# Side-chain changes in a minibinder against an SD-repeat protein B domain

Target, an SD-repeat containing protein B domain-containing protein from Pseudomonadota: MKIIYGNIDKNGSIVSGSGDFTVENVGTGQYKVGFNQAFHLVPSVVGSQTDYDSSNQSPLDNIAFPFVETTGFSANVGGADGSFQNRSFSFIAIGE

Starting binder, 67 residues: DDEEKEKLIRGLEMRLEPMEKGHPASFNIVVNEEDDDEAMQLLAEAFKALQGGPAALKAFIEKLKAS

Structure prediction before any mutation:
């Protein structure tokens, strides 16, 4: 079992984590996470927005993972209205 | 593996502190059903705990530390 985890700010900077991945903010509300060492099988990913200290965050704000691969995953974050917005998030990737 | 279990604990603990402060959270998950049964079962338990609120998450973290 292999685990990669991280806390990412709205600009794509790594706040904390397992230290074995990279992040790029590739568009508004769009992030690409790259694993330094790939999983053997496509991992499972769980995550949530973590937009702390912001009065703009709603319980309906969410994160989606449209692409998950052995080498990394993409994350889309945004507001309750479906808009893409740069917001912090955390994730846990679990696999082989 | 005790090292990977510690990483799971740390990842979950990063979520517990904001949840205890009442920060709103909506969790989403993508599951690879071809992973081994141990990883899938652990993921399902972690996701259920994350959705169960701060008390449920804390109880799951304590269970992991005790196992």
């Amino acid at each position: 079992m292999k685990i990669i985890y991280g806390n990412i700010d709205k600009n794509g900077s790594i706040v904390s984590g397992s230290g074995d991945f990279t992040v790029e903010n590739v568009g508004t509300g769009q992030y690409k996470v790259g694993f330094n060492q790939a999983f053997h099988l496509v991992p499972s990913v769980v995550g949530s927005q973590t937009d702390y200290d912001s009065s703009n965050q709603s319980p309906l704000d969410n994160i989606a993972f449209p692409f998950v691969e052995t080498t990394g995953f993409s994350a889309n974050v945004g507001g309750a209205d479906g808009s893409f917005q740069n917001r912090s998030f955390s994730f846990i990737a679990i696999g082989e | 593996d005790d090292e990977e279990k510690e990483k799971l604990i740390r990842g979950l603990e990063m979520r517990l502190e904001p949840m205890e402060k009442g920060h709103p959270a909506s969790f989403n998950i993508v599951v690879n059903e071809e992973d081994d049964d141990e990883a899938m079962q652990l993921l399902a338990e972690a996701f259920k705990a994350l959705q169960g609120g701060p008390a449920a998450l804390k109880a799951f973290i304590e269970k992991l530390k005790a196992s």

The site was a largely β-stranded surface of the target. The binder's first helix lay across target I3, Y5 and I92, its short strand paired with the backbone of target V45 and G47, and its second helix met target M1, S44, V46 and I94.

All structures and binding outcomes described here were computed rather than measured. Each variant was compared with the baseline, the best design up to that point.

## K7L/P18A

K7L/P18A sharply reduced predicted binding. In the binder's first helix, K7 had rested against target I3 and Y5, and P18 against target Y52. The variant could not be placed reliably, leaving its contacts unknown, and the baseline was retained.

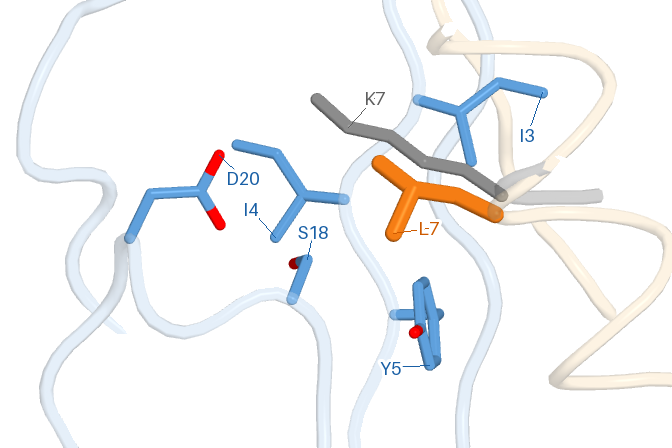
K7L in the variant laid onto the earlier pose, with the old side chain gray, the new one orange and target I3, I4, Y5, S18 and D20 blue. In every panel, a dashed line is a polar contact in that particular model; only those that persist from model to model count as bonds in the text.

## K7L

K7L alone was predicted to be strongly deleterious and was discarded. With no dependable pose, the cause could only be inferred: lysine can lay its long chain against target I3 and Y5 while presenting a charge to polar neighbors, which branched, neutral leucine cannot.

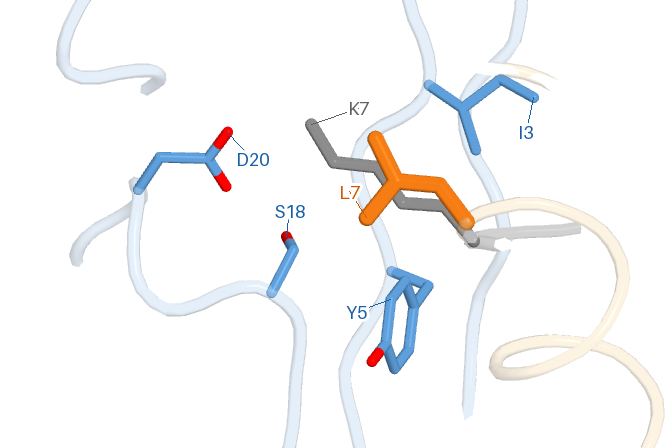
K7L with target I3, Y5, S18 and D20.

## E4M/P24L

Predicted affinity fell steeply with E4M/P24L, which was dropped. Binder E4, in the first helix, had contacted target M1 and K2 and hydrogen-bonded to the I3 backbone, while loop residue P24 met target P59. Methionine lacks the carboxylate and leucine lacks proline's rigidity, but the pose was too uncertain to implicate either.

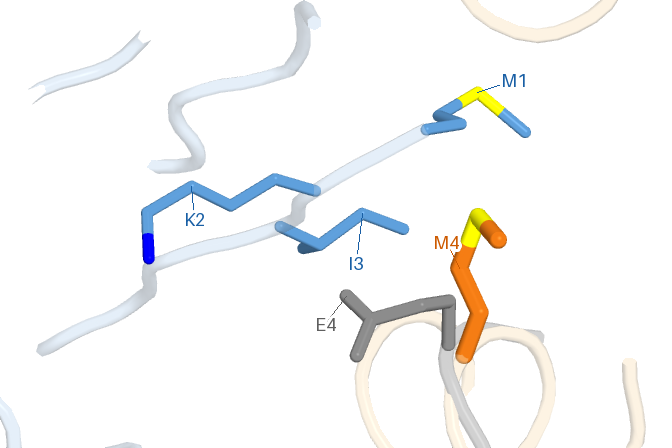
E4M with target M1, K2 and I3.

## R15T

R15T left predicted binding essentially unchanged and was not adopted. Arginine in the first helix had hydrogen-bonded to target S48 and Y52, whereas threonine only grazed target S90. Binder L8 also lost target I92. The arginine bonds apparently contributed little net benefit in this design.

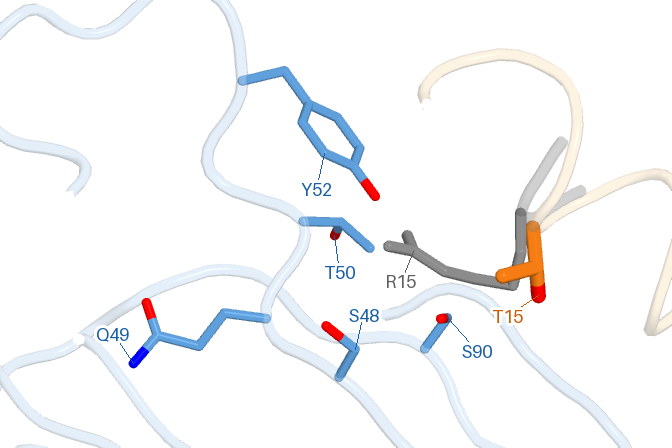
R15T with target S48, Q49, T50, Y52 and S90.

## E4F/N32A

E4F/N32A was a much poorer predicted binder, so the baseline stood. Phenylalanine could not reproduce E4's hydrogen bond to target I3, nor alanine the side-chain bond from binder loop residue N32 to the target V42 backbone. Either loss might have mattered, but no trustworthy pose emerged.

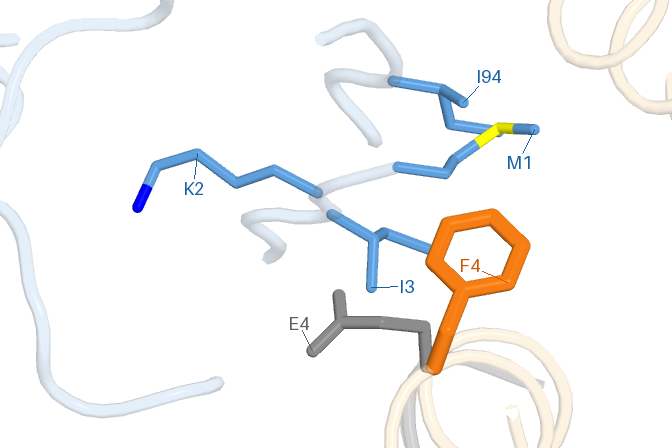
E4F with target M1, K2, I3 and I94.

## S26N/N32Q

S26N/N32Q improved predicted binding and became the baseline. Both changes lay in loops flanking the binder's strand. S26 had made a backbone hydrogen bond to target S48, whereas N26 bonded to the backbone of target P59 and D61. Q32 shifted the side-chain bond from target V42 to P43 and kept the backbone bond to S44.

Binder D35 also gained a bond to target S44, and binder A39 met target M1. Longer polar side chains plausibly reached the target backbone more easily, although neither change was tested alone.

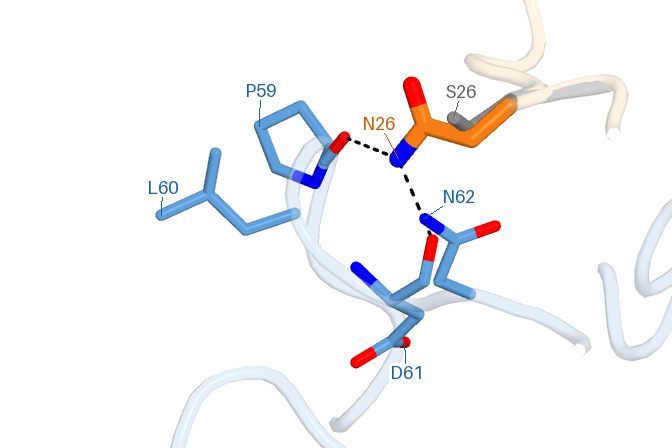
S26N with target P59, L60, D61 and N62.

## H23G/V31I

H23G/V31I was inferior by the score and was set aside. Glycine gave up the contact between binder loop residue H23 and target Y52, and neighboring P24 lost target P59, although binder R15 gained a bond to the target Q49 backbone. I31, like valine, only brushed target S44. A looser loop around glycine was a possible cause.

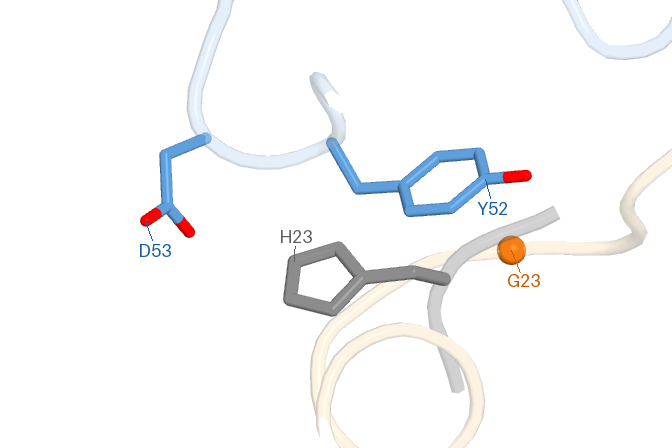
H23G with target Y52 and D53.

## H23E/L43M

Predicted affinity rose with H23E/L43M, and both changes were carried forward. E23 traded histidine's contact with target Y52 for contact with T50 and a hydrogen bond to the D51 backbone. In the second helix, L43 had reached target S44 and I94; M43 added V45 and V46, suggesting that a flexible, unbranched chain fitted this surface better.

Binder F27 also gained target V46. The pair prevailed despite losing the contact of binder E4 with target M1 and the recently acquired side-chain bonds of Q32 and D35.

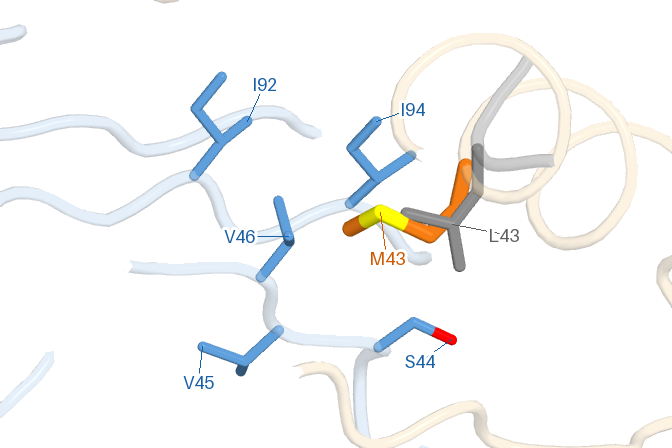
L43M with target S44, V45, V46, I92 and I94.

## V31L

V31L was predicted to be beneficial and entered the baseline. Both residues, just past the binder's strand, made only marginal contact with target S44, so the contacts did not explain the gain.

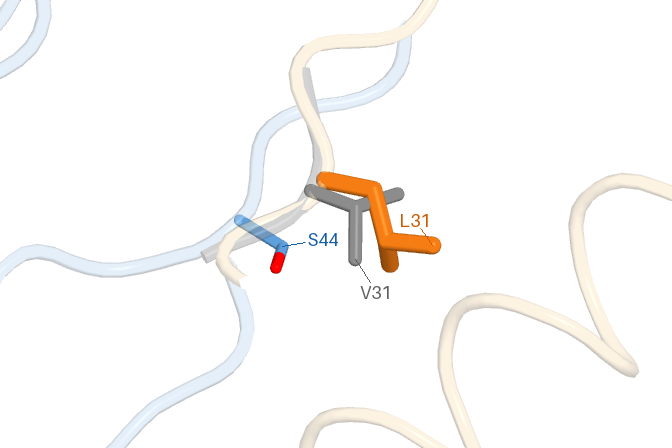
V31L with target S44.

## E4D

E4D lowered predicted affinity and was not kept. Glutamate had contacted target K2 and hydrogen-bonded to the I3 backbone, whereas aspartate met only target M1. Binder L8 lost target I3 as well. Because the charge was preserved, the result suggested that this position needed glutamate's reach.

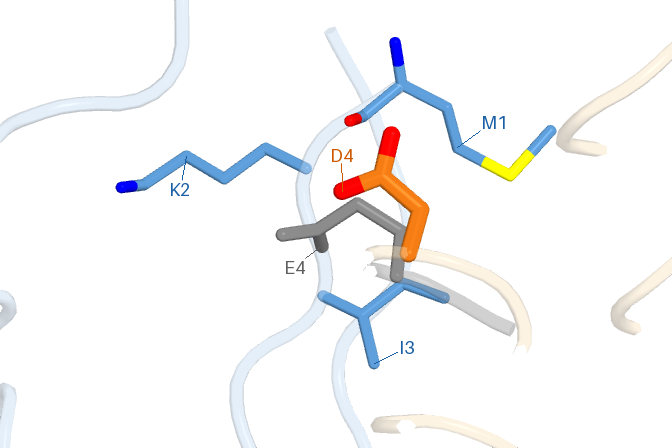
E4D with target M1, K2 and I3.

## D35Q/F47Y

D35Q/F47Y was superior by the score and replaced the baseline. Binder loop residue D35 had no persistent target contact, but Q35 hydrogen-bonded to the backbone of target L41, V42 and E96 and lay against L41 and G95. A neutral amide can both donate and accept hydrogen bonds, and it avoids repulsion from target E96.

In the second helix, Y47 preserved phenylalanine's contact with target V46, while elsewhere binder M14 lost target N7. The contacts pointed to Q35 without isolating its effect.

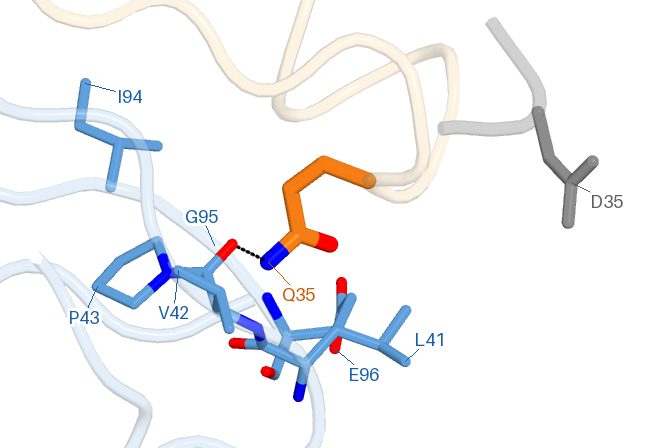
D35Q, with the old binder laid onto the new pose, beside target L41, V42, P43, I94, G95 and E96.

## R15Q/Q35D

Predicted binding was reduced by R15Q/Q35D, and the baseline was kept. Binder R15 had bonded to target S48 and contacted T50; Q15 bonded to target S90 instead. D35 lost all of glutamine's contacts, a plausible cost that could not be separated from R15Q. New contacts from binder M14 and N26 did not compensate.

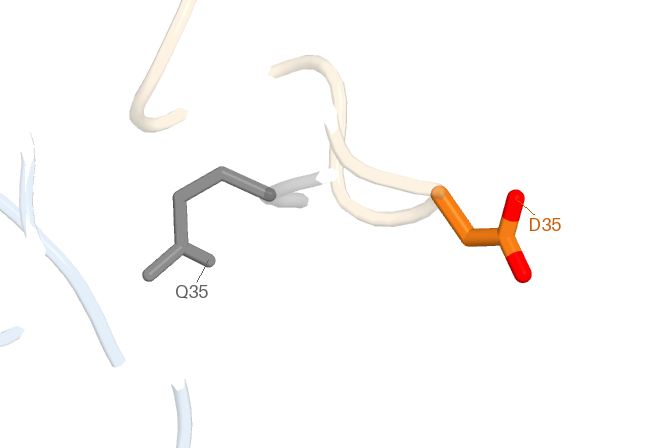
Q35D, with the old binder laid onto the new pose and no target residue close enough to draw.

## F27Y/Q35E

F27Y/Q35E was a poorer predicted binder and went no further. At binder loop position 27, tyrosine kept target G47 and S48 but lost V46, and binder R15 lost its bond to S48. E35 made no lasting contact despite matching glutamine's length, suggesting that the amide mattered, though F27Y may have shared in the decline.

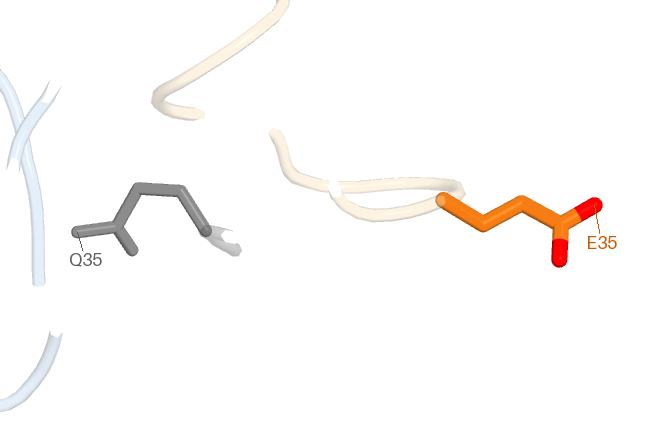
Q35E, with the old binder laid onto the new pose and no target residue within drawing range.

## P18Y

P18Y was predicted to be deleterious and was left out. Proline in the first helix no longer had a stable target contact, whereas tyrosine hydrogen-bonded to target N7 and touched T50 and D51. Binder R15 lost target T50 but gained a bond to the Q49 backbone. The added contacts did not explain the decline; proline may have helped shape the helix.

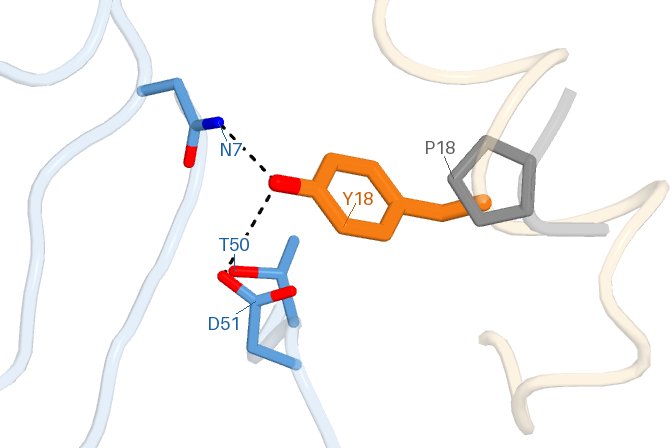
P18Y with target N7, T50 and D51.

## M43L

The reversion M43L greatly reduced predicted binding, so methionine stayed. Leucine held target S44 and I94 but lost V45 and V46, and binder Q35 lost target L41 and G95. This single change showed that the baseline depended on M43, probably both for direct packing and for positioning the preceding loop.

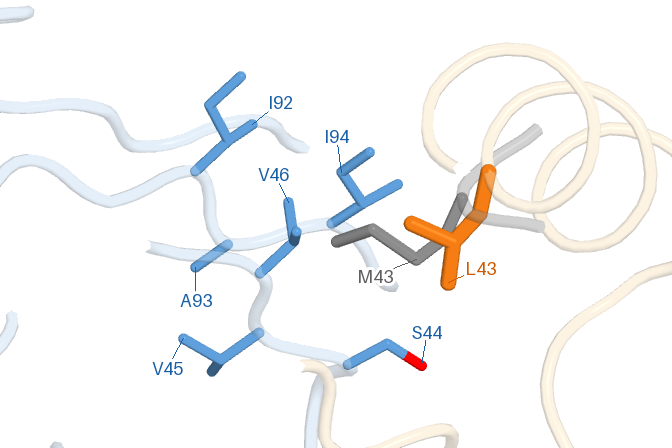
M43L with target S44, V45, V46, I92, A93 and I94.

## R15Q/L42F

Predicted affinity fell markedly with R15Q/L42F, which was rejected. Q15 again exchanged target S48 and T50 for a bond to S90. In the second helix, L42 had bridged target M1 and I94, but F42 met only M1, and binder L8 lost target I92. The rigid ring may have fitted poorly, although R15Q could also have contributed.

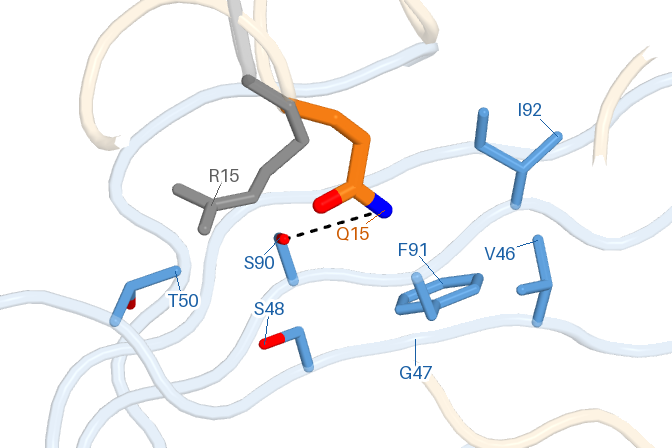
R15Q with target V46, G47, S48, T50, S90, F91 and I92.

## F27D/E34M

F27D/E34M was far inferior by the score, and the baseline remained. Binder F27 had covered target V46, G47 and S48, whereas D27 scarcely reached the latter two. Loop residue M34 contacted target I94, where glutamate had only skimmed L41, and binder E23 and Q32 lost bonds to the target backbone. Replacing a ring with a small charged group beside target V46 was a likely, though unisolated, cost.

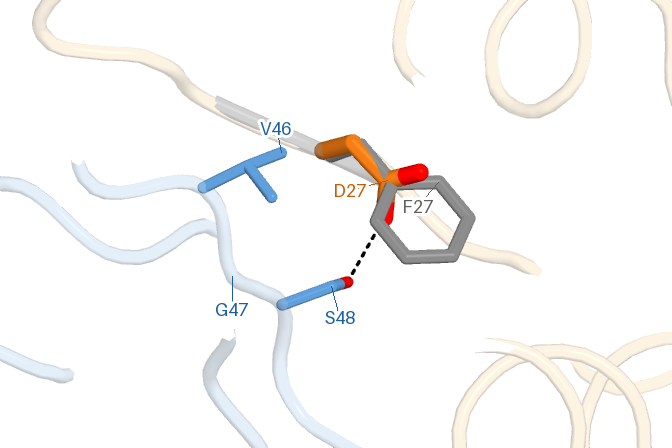
F27D with target V46, G47 and S48.

## Final design and interface requirements

The best design carried H23E/S26N/V31L/N32Q/D35Q/L43M/F47Y. It was a far better predicted binder than the start, with a confidently modelled interface.

Final binder: DDEEKEKLIRGLEMRLEPMEKGEPANFNIVLQEEQDDEAMQLMAEAYKALQGGPAALKAFIEKLKAS

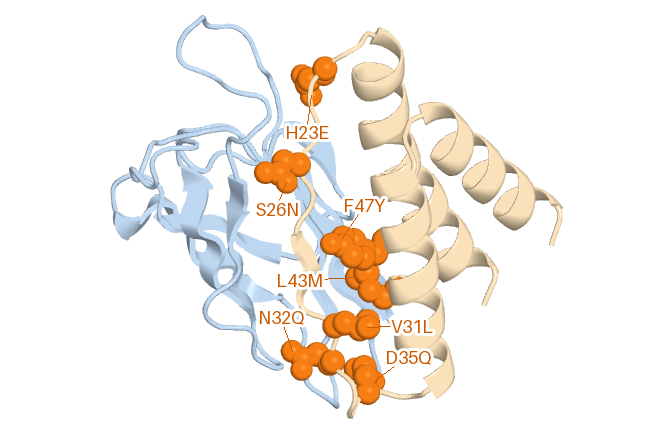
The final complex, with the target pale blue, the binder pale orange and side chains that differ from the start as orange spheres.

The predictions favored a binder that paired N28 and V30 with the target strand at G47 and V45 and covered the adjacent nonpolar surface. Binder F27, I29, M43, Y47 and L50 converged on target V46, with L8 and L12 on target I92 and L42 on target I94. The clearest single-change evidence supported flexible methionine at binder position 43, lysine at 7, which finally formed a salt bridge with target D20, and full-length glutamate at 4. Leucine at 31 and proline at 18 were also preferred, for reasons the contacts left open.

Around this core, the predictions favored polar side chains that reached the target backbone: glutamate at binder position 23, asparagine at 26 and glutamine at 32 and 35, all introduced in paired changes. They disfavored leucine at 7 or 43, aspartate at 4 and tyrosine at 18. On less direct evidence, they also weighed against acids at 35, near target E96, a bulky ring at 42, and polar replacements for phenylalanine at 27.